Biochemist: A histidine sits amid the small side chains and arginines of a helical site on our target, the GcrA cell cycle regulator from Halomonas. The starting design is a 66-residue minibinder that faces this site with two helices.

The target sequence is: MASNREWTTIEVATLRHGYERGLSAQCIGDMLGRTKGSVHRMASKLGIRSARSDPRVAVEAFLKQQGKPLSEVIDWYQSRALARCDLAADIGIDGATLKRFIPPDVWQSWPHYTIGRQLAAEQRRA

The starting binder is: MSPEEEVRRIARMYARQVRDALQFLRTSKPSPENLQLRRKYQAIYDFFYEVLADAGFLEELREATR

How should I read the trials?

Structural biologist: All the structures and outcomes are model predictions, untested by experiment. Each trial mutates the binder and is compared with the reference, meaning the best design so far.

Biochemist: What happens with alanine in place of Asp46, on the second helix?

Structural biologist: Computed binding goes down sharply. Asp46 only grazes the target's Arg21, yet the alanine variant has no reliable placement on the target. So faint a contact does not explain so large a loss.

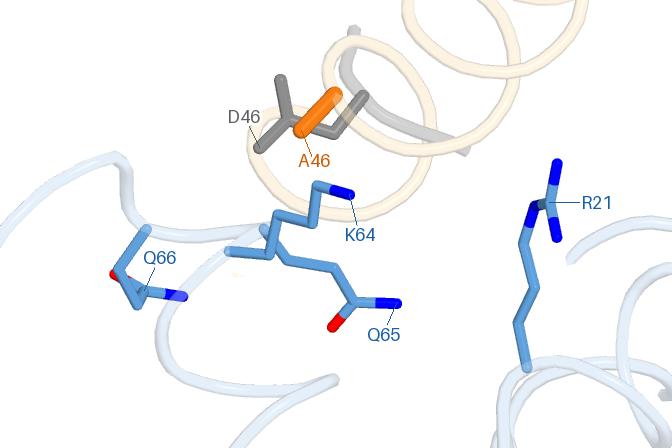
Alanine in place of Asp46, with the old side chain gray, the new one orange, and target residues Arg21, Lys64, Gln65 and Gln66 blue. Dashes in these pictures mark polar contacts in a single prediction; the text counts only contacts that most of the models share.

Biochemist: And arginine in place of Leu35, earlier in that helix?

Structural biologist: The mutation is predicted to be neutral. Neither side chain keeps in contact with the target, and the starting design remains the reference.

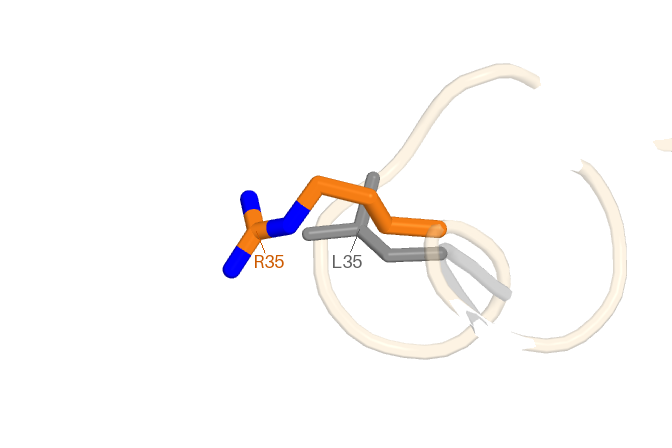
Arginine in place of Leu35, with no target residue near enough to draw.

Biochemist: What about tryptophan in place of Leu35?

Structural biologist: Predicted affinity is about the same. Unlike leucine, the large ring reaches the target's Lys68, but the contact brings no evident gain, so Leu35 stays.

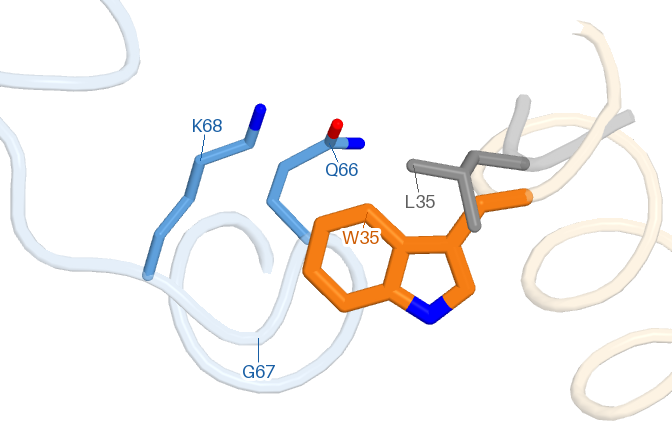
Tryptophan in place of Leu35, beside target Gln66, Gly67 and Lys68.

Biochemist: On the first helix, how does leucine in place of Glu6 fare?

Structural biologist: It is predicted to bind far worse. Glu6 forms a salt bridge with the target's Arg5, and with leucine the binder's position becomes uncertain. A hydrophobic side chain probably suits these charged surroundings poorly.

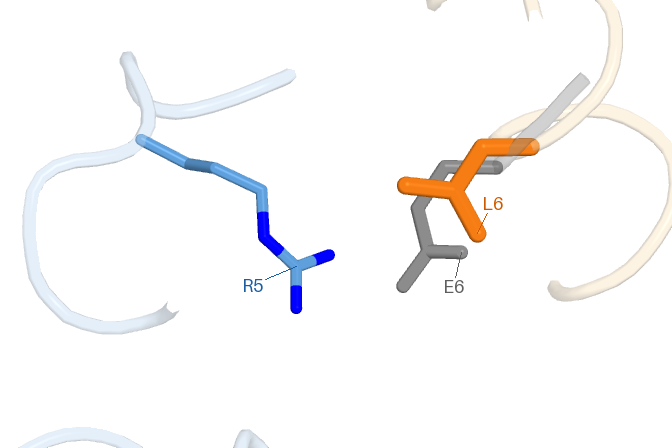
Leucine in place of Glu6, near target Arg5.

Biochemist: Suppose we combine alanine in place of Pro32 with arginine in place of Gln42.

Structural biologist: That pair is computed to be strongly unfavorable. Neither original residue, both on the second helix, touches the target consistently, yet the variant yields no dependable complex. The contacts offer no explanation, and neither mutation can be blamed alone.

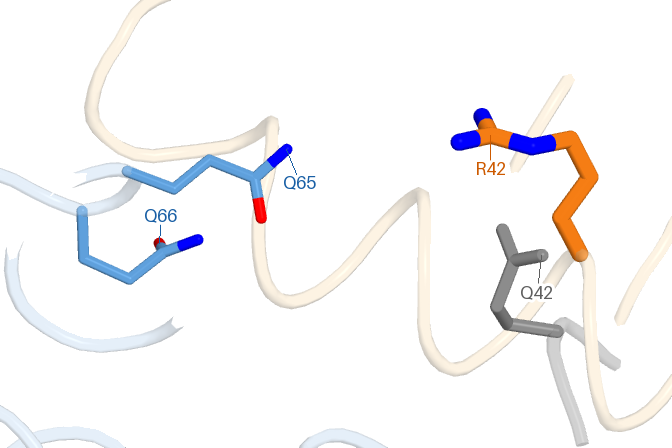
Arginine in place of Gln42, near target Gln65 and Gln66.

Biochemist: What of phenylalanine in place of Glu6, together with isoleucine in place of Phe47?

Structural biologist: Predicted affinity decreases greatly, and no clear binding mode emerges. The charge that pairs with the target's Arg5 is gone, as is the second-helix ring that lies against target Thr14, His17, Gly18, Arg21, Leu23 and Met31. Isoleucine may not cover that broad patch, though this trial cannot separate the two effects.

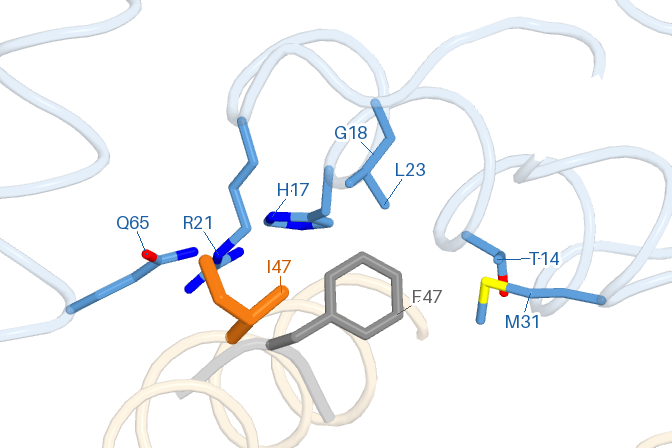
Isoleucine in place of Phe47, among target residues including His17, Gly18, Arg21, Leu23 and Met31.

Biochemist: And asparagine in place of Val51?

Structural biologist: It is predicted to be highly deleterious. Val51, on the second helix, nestles against the target's Ala13, Thr14 and His17, whereas the variant cannot be placed with confidence. Burying a polar amide there is likely to be costly.

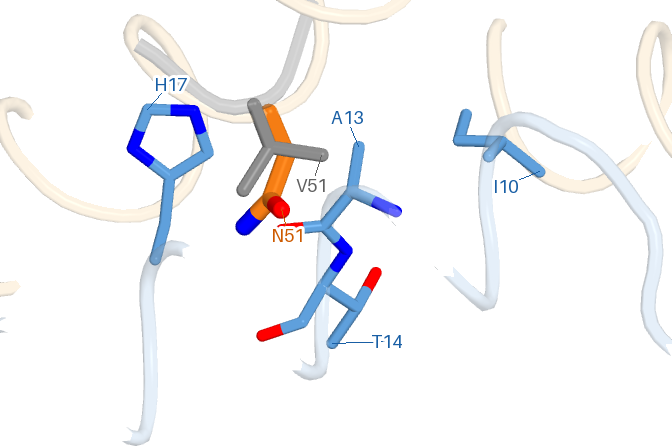
Asparagine in place of Val51, facing target Ile10, Ala13, Thr14 and His17.

Biochemist: What does tyrosine in place of Asp46 do?

Structural biologist: Computed binding goes down steeply, and the arrangement of the complex is again uncertain. Since both a small and a large replacement fare badly, the negative charge may matter, although aspartate's glancing contact with the target's Arg21 is thin evidence.

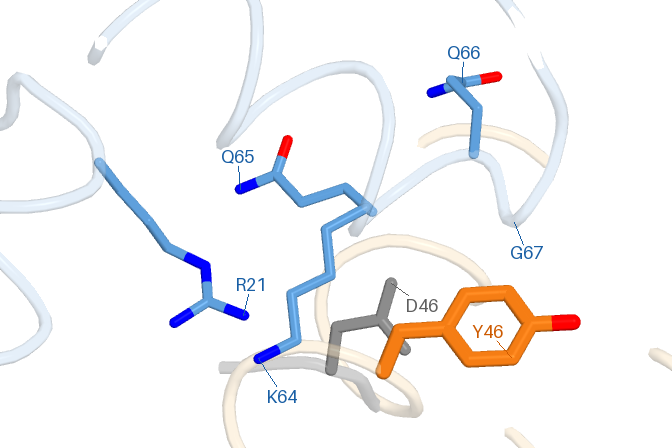
Tyrosine in place of Asp46, near target Arg21 and Lys64 through Gly67.

Biochemist: How about glutamate in place of Ala43, a helical turn earlier?

Structural biologist: Predicted affinity increases, and this variant becomes the reference. The binder shifts on the target, but neither alanine nor glutamate makes a lasting contact. Longer-range attraction to the target's basic residues is possible, but no direct interaction accounts for the gain.

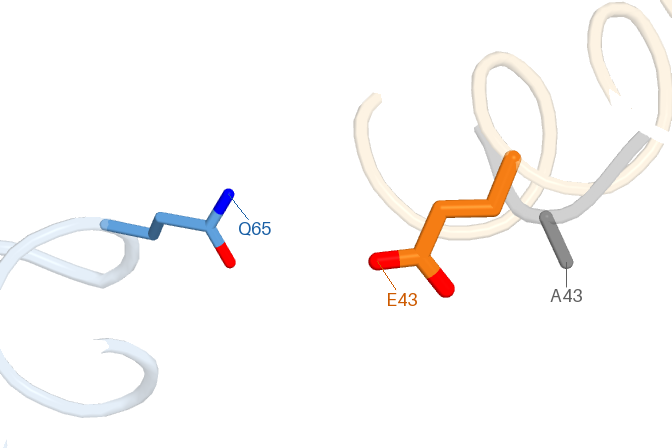
Glutamate in place of Ala43, near target Gln65.

Biochemist: With Glu43 carried forward, what follows from tyrosine in place of Asp54?

Structural biologist: The design is predicted to bind much worse. Asp54, late in the second helix, forms a salt bridge with the target's Arg16 and both touches and hydrogen-bonds to its His17. The variant finds no convincing fit, plausibly because a bulky neutral ring cannot reproduce those polar interactions.

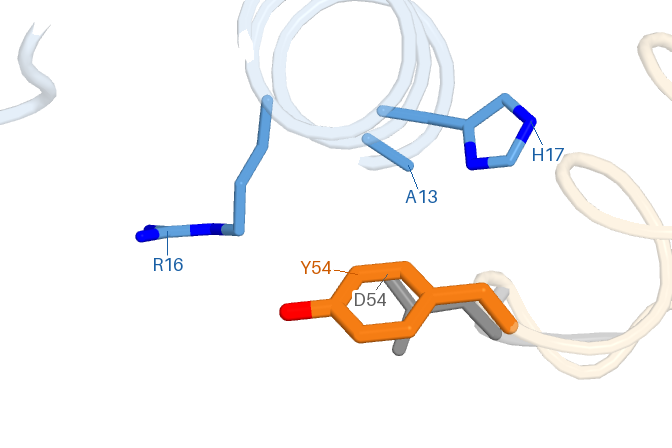
Tyrosine in place of Asp54, beside target Ala13, Arg16 and His17.

Biochemist: And aspartate in place of Glu50, on the same helix?

Structural biologist: That is predicted to be beneficial, and Asp50 joins Glu43 in the reference. It keeps glutamate's salt bridge to the target's Arg21 and also rests against His17. The shorter side chain seems to hold the same charge more snugly against the target helix.

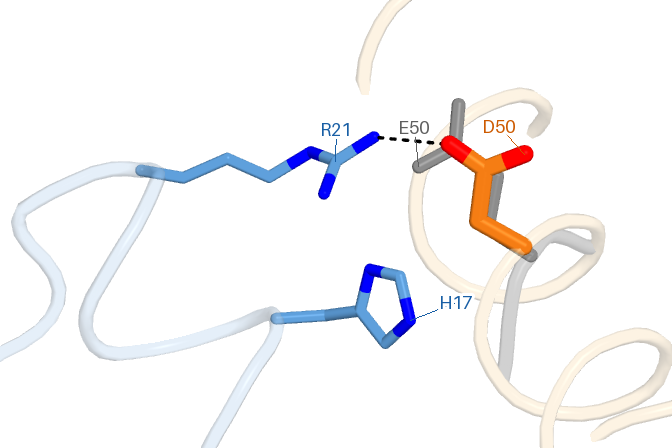
Aspartate in place of Glu50, with target His17 and Arg21.

Biochemist: What comes of serine in place of Val51?

Structural biologist: Predicted affinity decreases markedly. Valine's fit against target Ala13, Thr14 and His17 gives way to a poorly defined complex. Together with the asparagine result, this suggests that the position needs a nonpolar side chain.

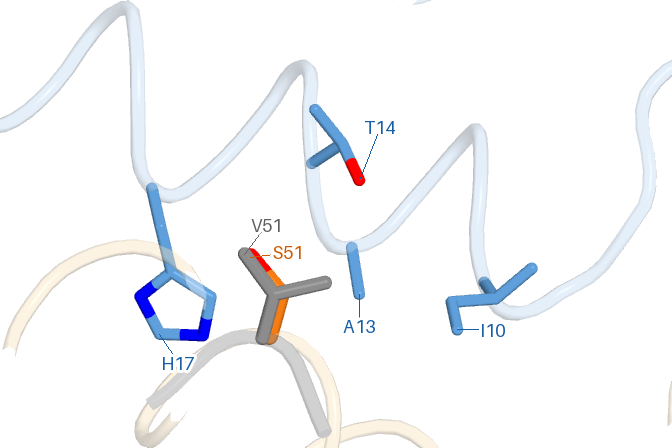
Serine in place of Val51, facing target Ile10, Ala13, Thr14 and His17.

Biochemist: Consider tryptophan in place of Lys40, plus glycine in place of Asp54.

Structural biologist: Together they are computed to be very unfavorable. Position 40, on the second helix, engages the target in neither form, while glycine gives up aspartate's packing against target Ala13 and His17 and its hydrogen bond to that histidine. The binder moves, and its Gln36 loses a hydrogen bond to target Gln66. Removing Asp54 is the likelier cause, especially as glycine tends to destabilize helices, but it is not isolated here.

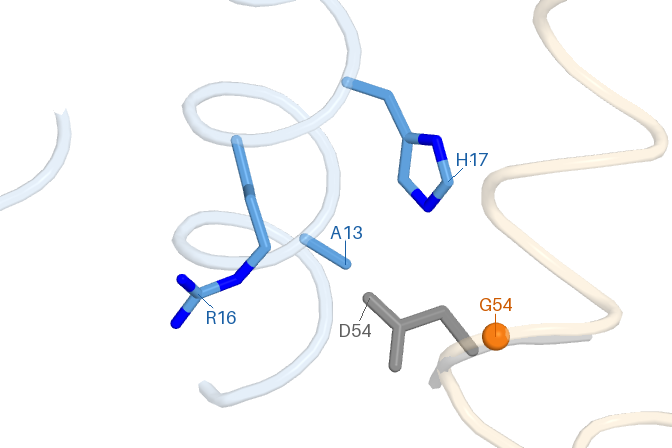
Glycine in place of Asp54, beside target Ala13, Arg16 and His17.

Biochemist: What about tyrosine in place of Gln36 with tryptophan in place of Ile44, both on the second helix?

Structural biologist: Computed binding is essentially unchanged, so neither is kept. With the binder repositioned, Tyr36 trades the hydrogen bond to target Gln66 for packing against target Trp76, Tyr77, Leu82 and Asp90, with hydrogen bonds to Tyr77 and Asp90. Trp44 reaches target Ile115, where isoleucine has no regular partner. A larger interface need not raise predicted affinity.

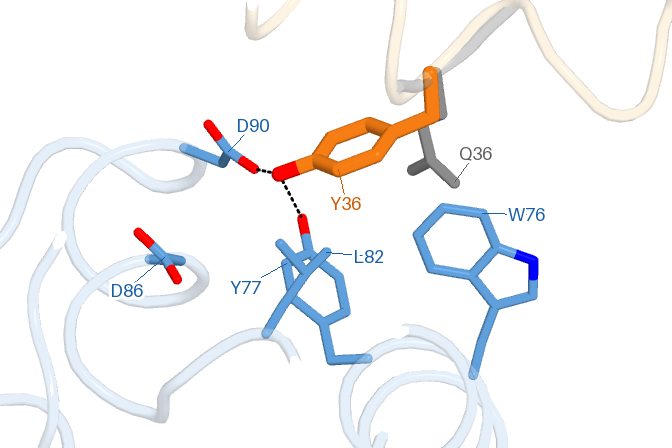
Tyrosine in place of Gln36, among target Trp76, Tyr77, Leu82, Asp86 and Asp90.

Biochemist: Back on the first helix, how do arginine in place of Glu6 and glycine in place of Val7 fare?

Structural biologist: The variant is predicted to bind better, and both mutations enter the reference. By this stage the binder's Glu6 has no persistent contact. Arg6 forms a salt bridge with target Glu11, hydrogen-bonds to the backbone of target Glu6 and lies along target Arg5, despite the nearby positive charges of that residue and target Arg34. Gly7 only brushes target Thr8 and Ile10, against which valine packs. The binder also shifts, losing the bond from its Gln36 to target Gln66. Arginine's new partners may drive the gain, or glycine may make room for the shift, so the credit belongs to the pair.

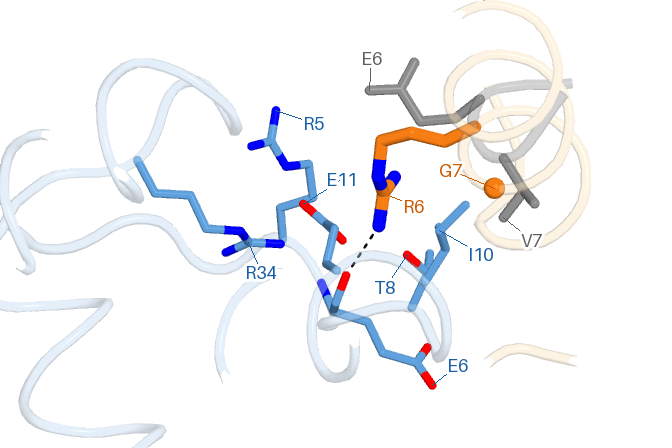
Arginine in place of Glu6 and glycine in place of Val7, with target Arg5, Glu6, Thr8, Ile10, Glu11 and Arg34.

Biochemist: And isoleucine in place of Val51?

Structural biologist: This mutation is predicted to be neutral, and valine stays. Isoleucine meets the same target residues, Ala13, Thr14 and His17, while the binder's Lys40 gains a salt bridge to target Asp90. The site apparently tolerates an extra carbon if the side chain remains hydrophobic.

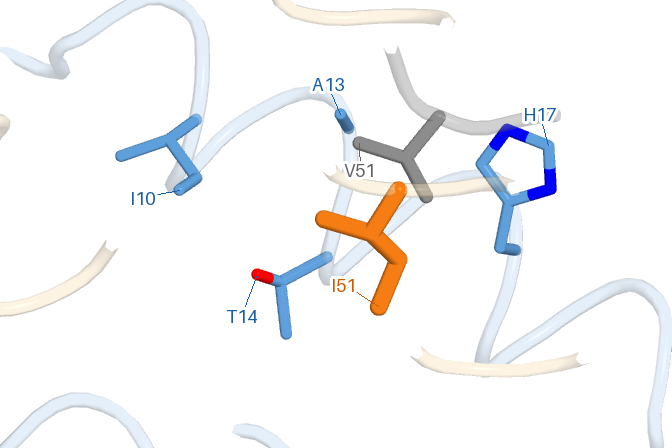
Isoleucine in place of Val51, facing target Ile10, Ala13, Thr14 and His17.

Biochemist: What happens with threonine in place of Pro3 and tryptophan in place of Glu43?

Structural biologist: Predicted affinity holds about level, so the reference stands. At the start of the first helix, Pro3 leans on the target's Glu6, whereas threonine hydrogen-bonds to it and touches target Thr8. Trp43, unlike glutamate, contacts target Arg21, Leu23 and Lys64. The binder's Gln36 also meets target Gly67, and its Val51 meets target Ile10. These additions may simply offset whatever Glu43 provides.

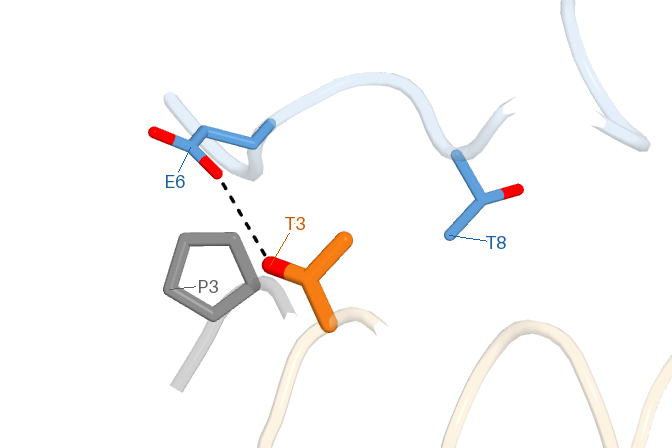
Threonine in place of Pro3, near target Glu6 and Thr8.

Biochemist: Which design comes out best overall?

Structural biologist: The one carrying Arg6, Gly7, Glu43 and Asp50. It is predicted to bind far better than the start, and its interface is modelled with confidence.

Its sequence is: MSPEERGRRIARMYARQVRDALQFLRTSKPSPENLQLRRKYQEIYDFFYDVLADAGFLEELREATR

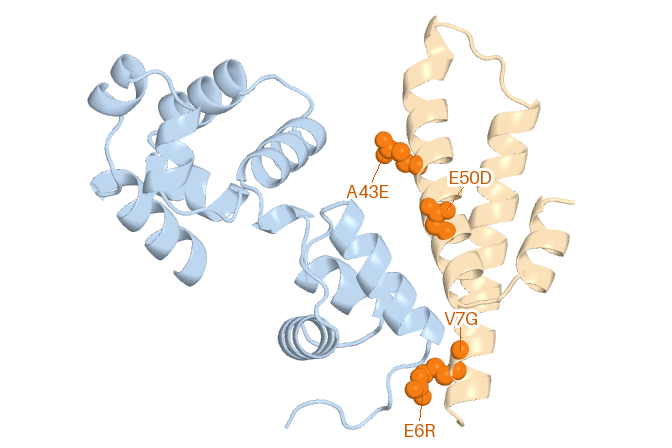
The whole final complex, with the target pale blue, the binder pale orange and the side chains that differ from the start as orange spheres.

Biochemist: So what does this target want from a binder?

Structural biologist: The predictions favor a hydrophobic center bordered by charged side chains. Around the target's His17, that means valine or isoleucine at binder position 51, aspartate at 50 to pair with target Arg21, and aspartate at 54 for target Arg16 and His17. The binder's Phe47 covers the adjoining patch and, with Phe48, meets target Met31, although its replacement is tried only in a pair.

The binder's Ile10, Tyr14, Ala55 and Phe57 gather around the target's Ile10, and Tyr14 hydrogen-bonds to target Thr14, but no trial probes them. Near the target's Glu11, the predictions favor Arg6 together with Gly7. They also prefer Asp46, and glutamate over alanine at 43, for reasons the contacts leave open.

They argue against polar side chains at 51, losing the aspartate at 46 or 54, hydrophobic residues at 6, and the combination of Ala32 with Arg42. Extra aromatic contacts from positions 35, 36, 43 and 44 bring no net predicted gain in the variants tried.